# Fitting a minibinder to a strand and its flanking loops on a VapC toxin

A surface that mixes exposed backbone, acidic side chains and nonpolar groups poses a chemical problem: a binder must cover the greasy parts while replacing the hydrogen bonds that the polar parts make with water. Here that surface belongs to a type II toxin-antitoxin system VapC family toxin from a Candidatus Pacearchaeota archaeon. All structures and binding outcomes below are computed, not measured.

Target: MEDSVCLDTDILIDLLRNKQEVVKWINENQEKVTLATTIINVFELYCGIYNYEFPEKKIEAVEELLSTLIILDLSLDIVQNASKEYGKLRKEGQLIGNEDLLIGATAFSAGFVLKTNNKKHFERIKGLKLI

Starting binder: GDRVRRLLRKFVKGYGPAITDAQRDRLEYFASRPSADYSDAEIAELIELLEVIAASPIPSAARSMVRHLIRLLRRM

Structure prediction before any mutation:
């Protein structure tokens, strides 16, 4: 069992929509694993919310969810390492979106495995474990 | 479960070298006990200790973990 799990934006959205399989996974694992997300995931989540007509109810739900998670911050070291990975992926013709790269680098730096439905993009990040 | 205790143990194991011996020994004292047994005075002491650690030059992931610990303790 992986001890530290970082939740990607799509997983957070599934939780907010009460998608049964994701809710079940959280209920079964939240007492056994350390749960986190990244500050970039938080940014993406809020961007999606401010398109709603009544954003304050959605913001409350997001704040409640985030209160249960470690929020992994960016740092200069993480940005520098992500930039090195960017250069490597560019040379290989394997670029991924900048937000995904920062998410992956943050989770990797913290020693977290990343839970995502978008494994094809993240598997390009060397050393990052996915579930 | 005891999320506070588990996170304290994880922090000391992963980041013990980044803090002082006194800080590590005190965190280990708390980590050796169920968090349900902490007194109000002990909770306040632990929060203050964690705030000092968060202000020190520790890795970003360590700081994120300390901030989460503080949030959990404040709800107790």
């Amino acid at each position: 069992m992986e001890d530290s799990v970082c939740l990607d934006t799509d997983i957070l959205i599934d939780l907010l929509r009460n998608k049964q399989e994701v809710v079940k996974w959280i209920n079964e694992n939240q007492e056994k694993v350390t749960l986190a997300t990244t500050i970039i995931n938080v940014f993406e989540l809020y961007c999606g919310i401010y398109n709603y007509e009544f954003p304050e109810k959605k913001i409350e739900a997001v704040e409640e969810l985030l209160s249960t998670l470690i929020i992994l911050d960016l740092s200069l070291d993480i940005v520098q390492n992500a930039s090195k990975e960017y250069g490597k992926l560019r040379k290989e013709g394997q670029l991924i979106g900048n937000e995904d790269l920062l998410i992956g680098a943050t989770a990797f730096s913290a020693g977290f495995v990343l839970k995502t439905n978008n494994k094809k993009h993240f598997e390009r990040i060397k050393g990052l474990k996915l579930i | 479960g005891d999320r506070v205790r588990r996170l304290l143990r994880k922090f000391v194991k992963g980041y013990g070298p980044a803090i002082t011996d006194a800080q590590r020994d005190r965190l280990e004292y708390f980590a050796s006990r169920p968090s349900a047994d902490y007194s109000d005075a002990e909770i306040a002491e632990l929060i203050e200790l964690l705030e000092v650690i968060a202000a020190s030059p520790i890795p970003s992931a360590a700081r994120s973990m300390v901030r989460h610990l503080i949030r959990l303790l404040r709800r107790m």

The 76-residue binder meets the target through its N-terminus and helices 1 and 4. Each step mutates the template, meaning the best design so far, and is judged against it.

## Y15F, D40R, H68Q

Binder Tyr15 and Asp40 have no lasting target contact. His68 rests on target Thr68, Leu69 and Ile70 and hydrogen-bonds to the Leu69 backbone. What is the predicted outcome of Y15F, D40R and H68Q?

A large reduction, with no reliable binding geometry. Losing the histidine ring is the likeliest cause, since the other positions lie outside the interface.

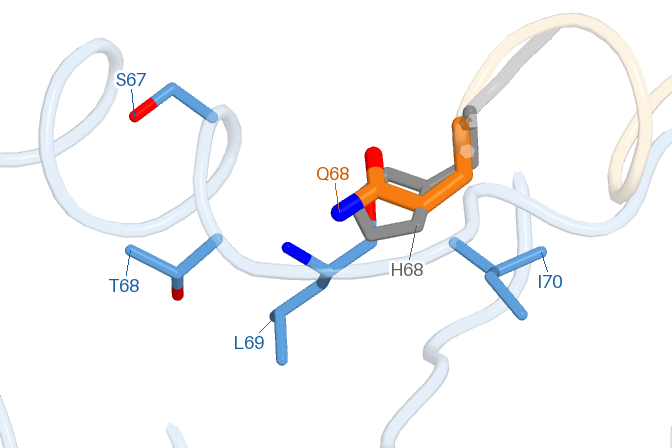
H68Q beside target Ser67 to Ile70, with the old side chain gray, the new one orange and the target blue. The close-ups each come from a single predicted structure, whose polar contacts are dashed; the text goes by what most predictions agree on, which may be fewer bonds.

## R67H, H68Q

Binder Arg67 forms a salt bridge with target Asp73, and His68 bonds to the Leu69 backbone. How does the R67H, H68Q variant compare with the template?

It is predicted to fall far short, and its placement is uncertain. Histidine, shorter and mostly neutral, probably cannot sustain the bridge, though H68Q may share the blame.

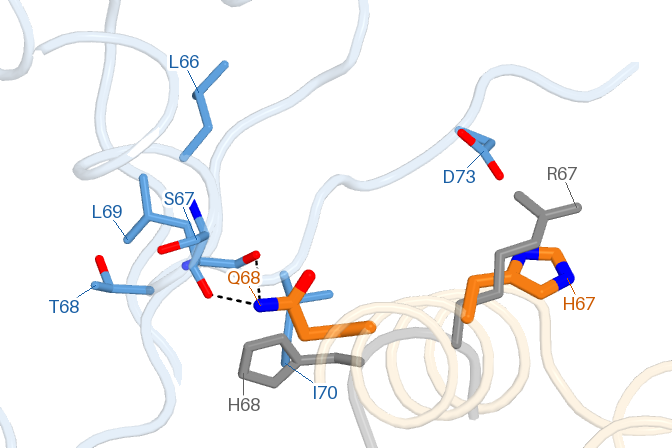
R67H and H68Q with target Leu66 to Ile70 and Asp73.

## L7I, K10H, R75V

Binder Leu7 grazes target Thr34 and Ile70, and Arg75 grazes Ser67. Lys10 pairs with target Asp3 and hydrogen-bonds to Ser4. Do L7I, K10H and R75V increase, decrease or preserve predicted binding?

They decrease it, leaving no dependable pose. Histidine may give up lysine's polar contacts without compensating, and β-branched isoleucine and valine may weaken the helices.

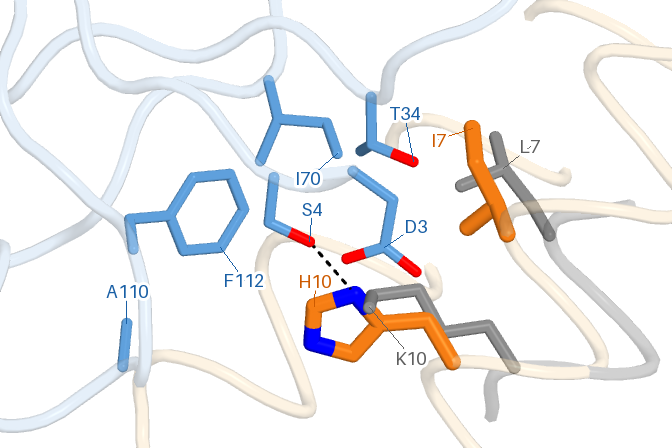
L7I and K10H with target Asp3, Ser4, Thr34 and Ile70.

## G1S, R3K, A61P

Binder Gly1 hydrogen-bonds through its backbone to target Glu31, Arg3 forms a salt bridge with that glutamate, and Ala61 lies against target Ala110. What do G1S, R3K and A61P do to predicted binding?

They improve it, and this variant becomes the template. Ser1 hydrogen-bonds to and packs against Glu31, Lys3 only brushes target Gln30, and Pro61 keeps the Ala110 contact. Serine's added contact or proline's rigidity near the start of helix 4 could explain the gain.

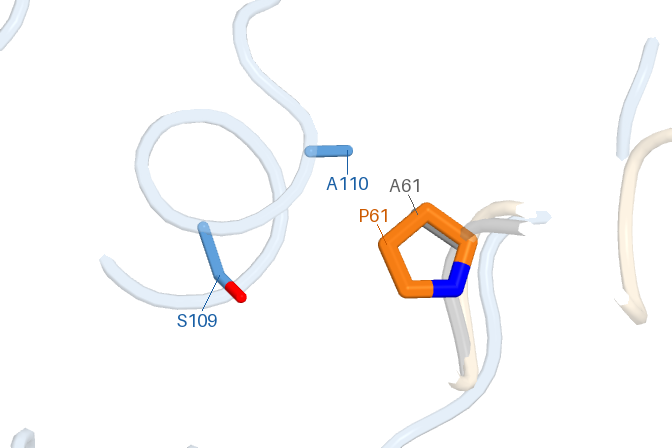
A61P beside target Ser109 and Ala110.

## R6E, S60P, S64R, M65F

Binder Arg6 bonds to the backbone of target Gln30 and Glu31. Ser64 bonds to that of Ile71 and Asp73 while touching Leu72. Ser60 skims target Asp73 to Ser75, and Met65 skims Ile70. How does the R6E, S60P, S64R, M65F variant measure up?

It trails the template badly in predicted affinity and has no convincing pose. Glutamate cannot donate arginine's hydrogen bonds, and arginine is probably too bulky for Ser64's place.

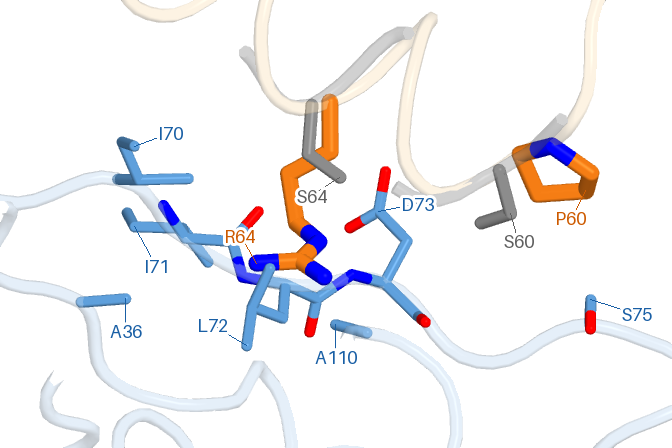
S60P and S64R, overlaid on the template's pose, with target Ile70 to Asp73 and Ser75.

## P61E, R75Y

Binder Pro61 sits on target Ala110, while Arg75 hardly reaches Ser67. Is predicted binding higher, lower or unchanged with P61E and R75Y?

Much lower, with no trustworthy complex. Pressing a carboxylate against a nonpolar spot is a plausible cost, though tyrosine's part is unknown.

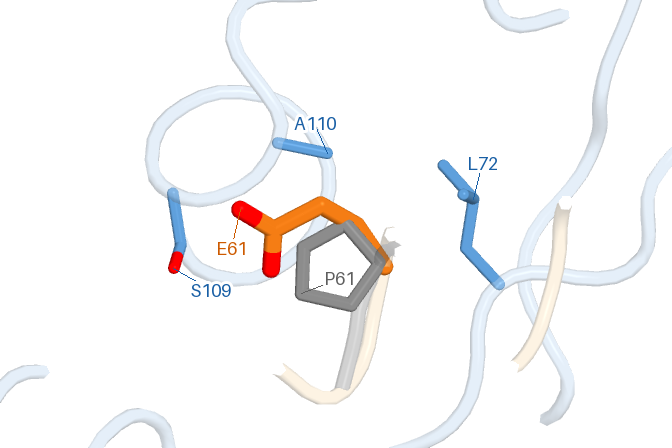
P61E with target Leu72, Ser109 and Ala110.

## L7V, K10L, F11A, Y15A

Binder Leu7 lightly touches target Thr34 and Ile70. Lys10 engages target Asp3, Ser4 and Thr34, while Phe11 and Tyr15 make no persistent contact. What is the predicted outcome of L7V, K10L, F11A and Y15A?

A large improvement, giving a new template. Val7 packs against Ile70, and Leu10 keeps the Thr34 contact without the salt bridge or hydrogen bond. Elsewhere, binder Ser1 and Ser60 gain bonds to the backbone of target Glu31 and Asp73 respectively, and Met65 reaches target Phe112. Trimming helix 1 may let both helices seat better, but no single mutation can be credited.

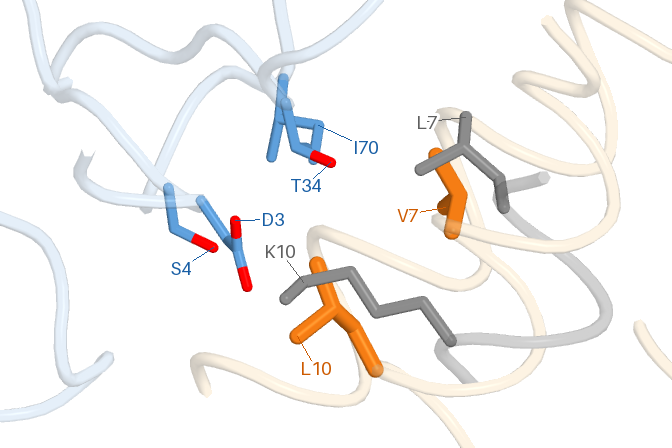
L7V and K10L with target Asp3, Ser4, Thr34 and Ile70.

## L10Y, S60N

Binder Leu10 rests on target Thr34, and Ser60 bonds to the Asp73 backbone. Where does the L10Y, S60N variant stand against the template?

Far below it in predicted affinity, without a settled pose. Both side chains grow, which may crowd close contacts.

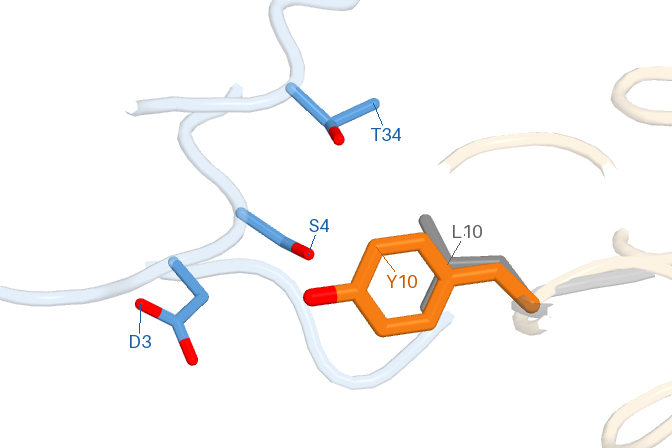
L10Y, overlaid on the template's pose, with target Asp3, Ser4 and Thr34.

## S1G, P61A, R67E

Binder Ser1 holds target Glu31, Pro61 touches Ala110, and Arg67 pairs with Asp73. Do S1G, P61A and R67E raise, lower or maintain predicted binding?

They lower it sharply. Gly1 makes a backbone-to-backbone bond with Glu31 and Ala61 still touches Ala110, but Glu67 puts negative charge beside Asp73. Binder Arg71 also loses its bond to the target Leu69 backbone. Repulsion is the likely main cause, although the other mutations undo part of an earlier favorable step.

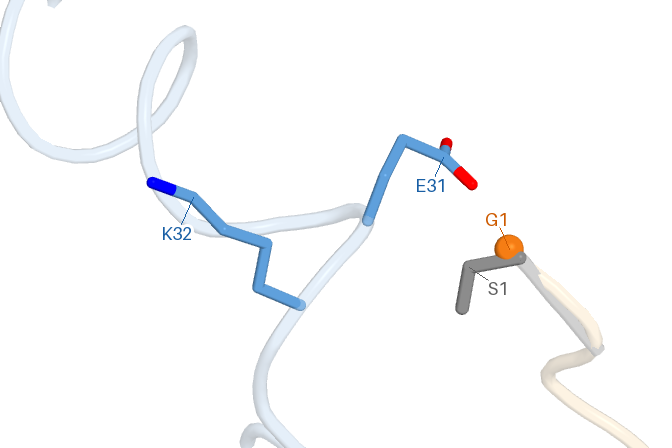
S1G beside target Glu31 and Lys32.

## S1V, R6F, S60T, R67H

Binder Ser1 and Arg6 bond to the target Glu31 backbone, while Ser60 and Arg67 engage Asp73. What follows from S1V, R6F, S60T and R67H?

A steep predicted reduction, with no credible placement. Valine and phenylalanine side chains cannot hydrogen-bond, and histidine probably forfeits the salt bridge, so both ends of the site may loosen.

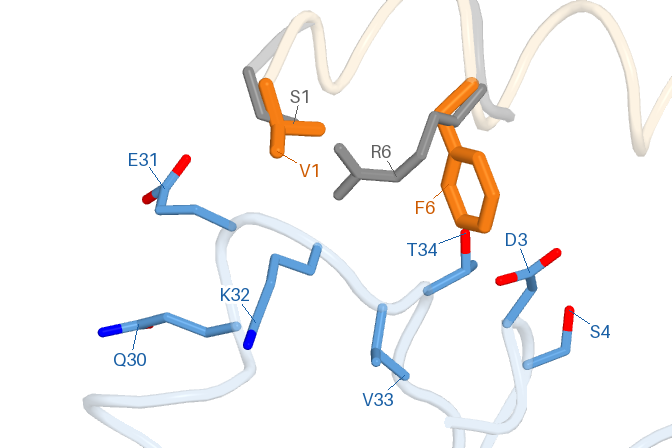
S1V and R6F, overlaid on the template's pose, with target Gln30 to Thr34.

## S1W, R6Y, H68W, R71L

Binder Ser1 and Arg6 bond to the target Glu31 backbone, and His68 and Arg71 to that of Leu69. How does the S1W, R6Y, H68W, R71L variant compare?

It is predicted to bind far less well than the template, and its pose is unresolved. Bulky rings and leucine probably cover backbone groups without satisfying them.

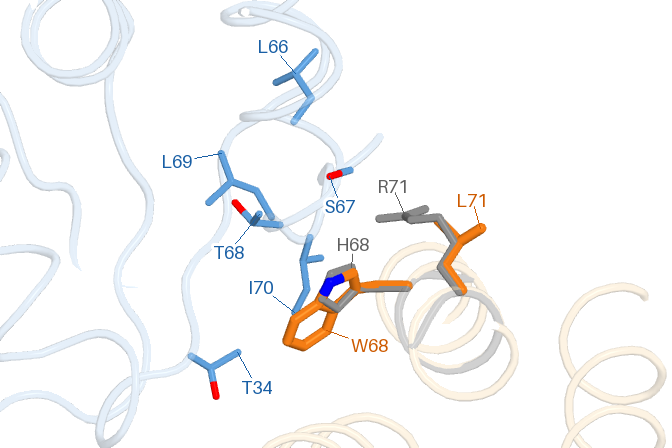
H68W and R71L, overlaid on the template's pose, with target Thr34 and Leu66 to Ile70.

## S60L, R71T

Binder Ser60 and Arg71 bond to the backbone of target Asp73 and Leu69 respectively. Is predicted binding increased, decreased or unchanged by S60L and R71T?

Greatly decreased, with no reliable pose. Leucine lacks a hydroxyl, and threonine likely lacks arginine's reach.

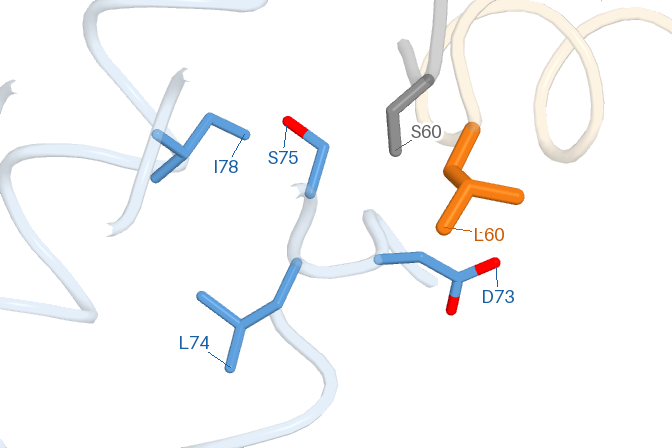
S60L with target Asp73, Leu74, Ser75 and Ile78.

## L10N, M65V, R71Y

Binder Leu10 contacts target Thr34, Met65 contacts Phe112, and Arg71 bonds to the Leu69 backbone. What is the predicted effect of L10N, M65V and R71Y?

A large loss, leaving the geometry in doubt. Polar asparagine and short valine probably thin the nonpolar packing, while tyrosine may miss the backbone bond.

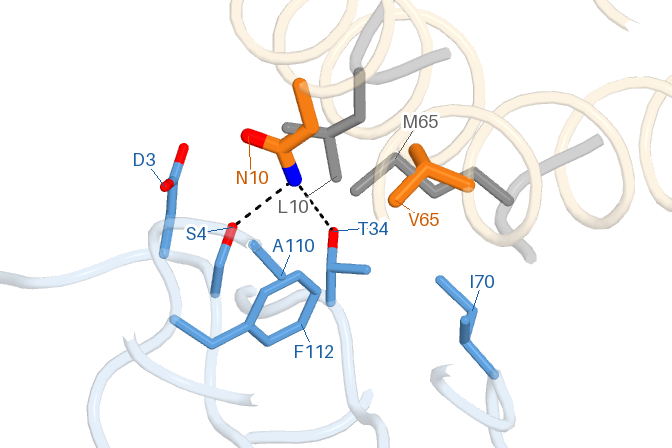
L10N and M65V with target Thr34, Ile70 and Phe112.

## R6F, P61F, S64T

Binder Arg6 bonds to the target Glu31 backbone, Pro61 meets Ala110, and Ser64 bonds to the Ile71 and Asp73 backbone. How does the R6F, P61F, S64T variant fare against the template?

Much worse in the prediction, with no clear placement. Phe6 offers no side-chain donor, and Phe61 or even threonine's extra methyl may hold helix 4 off the target.

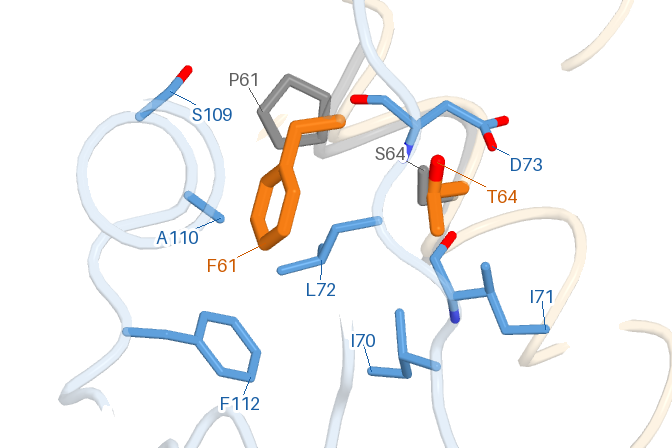
P61F and S64T, overlaid on the template's pose, with target Ile70 to Asp73 and Ala110.

## S1R, R6Y, S64V, H68I

Binder Ser1 and Arg6 hold target Glu31, while Ser64 and His68 bond to the backbone between Leu69 and Asp73. Does predicted binding rise, fall or hold with S1R, R6Y, S64V and H68I?

It falls heavily, and no dependable complex emerges. Valine and isoleucine cannot make those side-chain hydrogen bonds, a loss that any attraction between Arg1 and Glu31 apparently cannot offset.

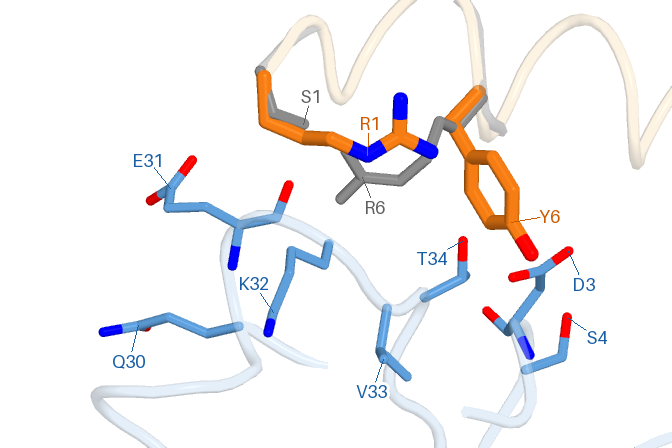
S1R and R6Y, overlaid on the template's pose, with target Gln30 to Thr34.

## K3N, S64A, R67P

In this template, binder Lys3 forms a salt bridge with target Glu31 and Arg67 with Asp73, while Ser64 bonds to the Ile71 and Asp73 backbone. What comes of K3N, S64A and R67P?

A large predicted reduction, with an uncertain pose. Both charges and the hydroxyl disappear, and a mid-helix proline probably distorts helix 4.

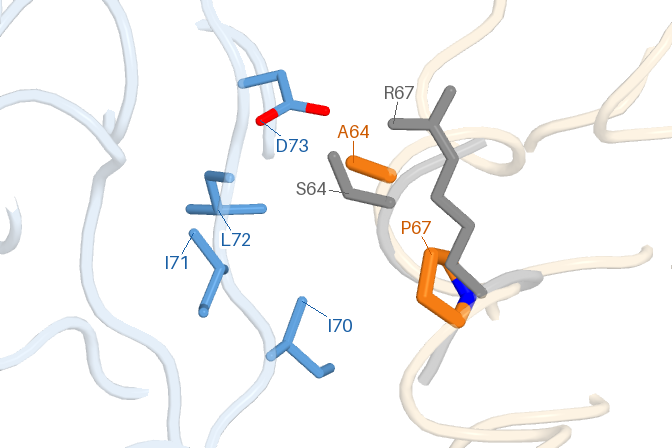
S64A and R67P, overlaid on the template's pose, with target Ile70 to Asp73.

## R6L, L10P, H68Q

Binder Arg6 bonds to the target Glu31 backbone, Leu10 touches Thr34, and His68 lies on Leu69 and Ile70. How does the R6L, L10P, H68Q variant compare with the template?

Its predicted binding is far weaker, with no convincing pose. Proline may break helix 1, compounding the loss of arginine's donors and histidine's ring.

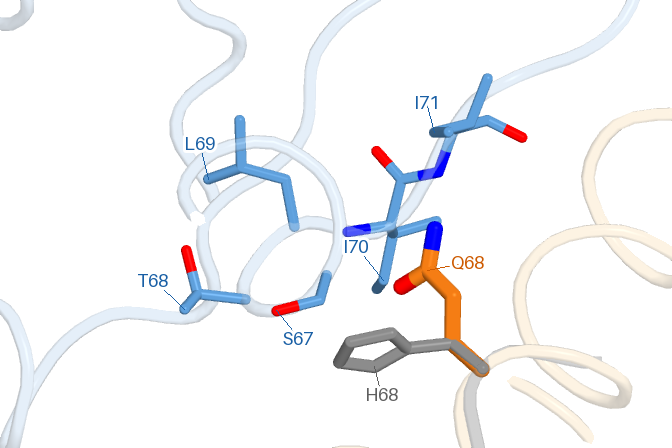
H68Q, overlaid on the template's pose, with target Ser67 to Ile71.

## G14T, P17D

Binder Gly14, in helix 1, and Pro17, in the following loop, have no lasting target contact. Do G14T and P17D increase, decrease or preserve predicted binding?

They increase it, and both are kept. Neither new residue steadily touches the target, but binder Leu10 now also packs against target Phe112. Helix 1 may shift subtly, though the contacts do not show why.

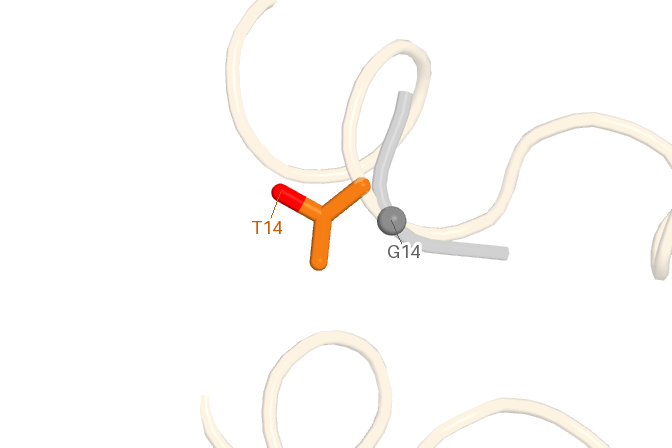
G14T, with no target residue near enough to draw.

## What this target wants

The best design carries G1S, R3K, L7V, K10L, F11A, G14T, Y15A, P17D and A61P. It is predicted to bind far better than the start, with a confidently modelled interface.

Final binder: SDKVRRVLRLAVKTAGDAITDAQRDRLEYFASRPSADYSDAEIAELIELLEVIAASPIPSPARSMVRHLIRLLRRM

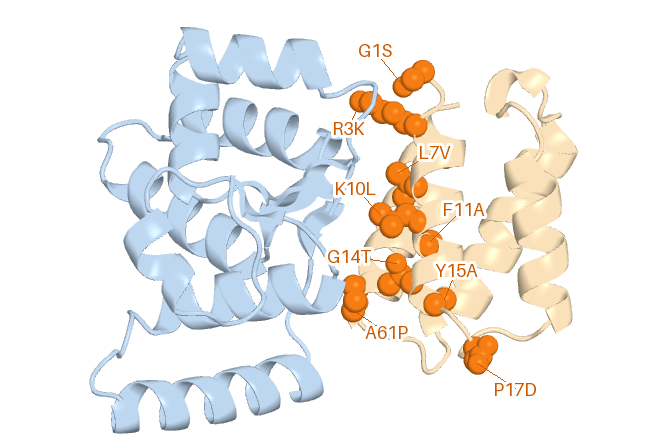
The final complex, with the target pale blue, the binder pale orange and the mutated side chains as orange spheres.

The predictions favor a helix that hydrogen-bonds along the target's exposed backbone: small serines at binder positions 60 and 64 for Asp73 and Ile71, and His68 and Arg71 for Leu69. Positive Arg67 complements target Asp73. At the other end, binder Ser1 holds target Glu31, and Arg6 bonds to the Gln30 and Glu31 backbone and to Thr34.

They also favor modest nonpolar side chains: binder Leu10 on target Thr34 and Phe112, Met65 on Ile70 and Phe112, and Pro61 on Ala110. They disfavor negative charge beside Asp73, bulk at binder positions 60, 61 and 64, mid-helix prolines, and nonpolar replacements for hydrogen-bond donors. Because every step combines mutations, each single-position preference remains an inference.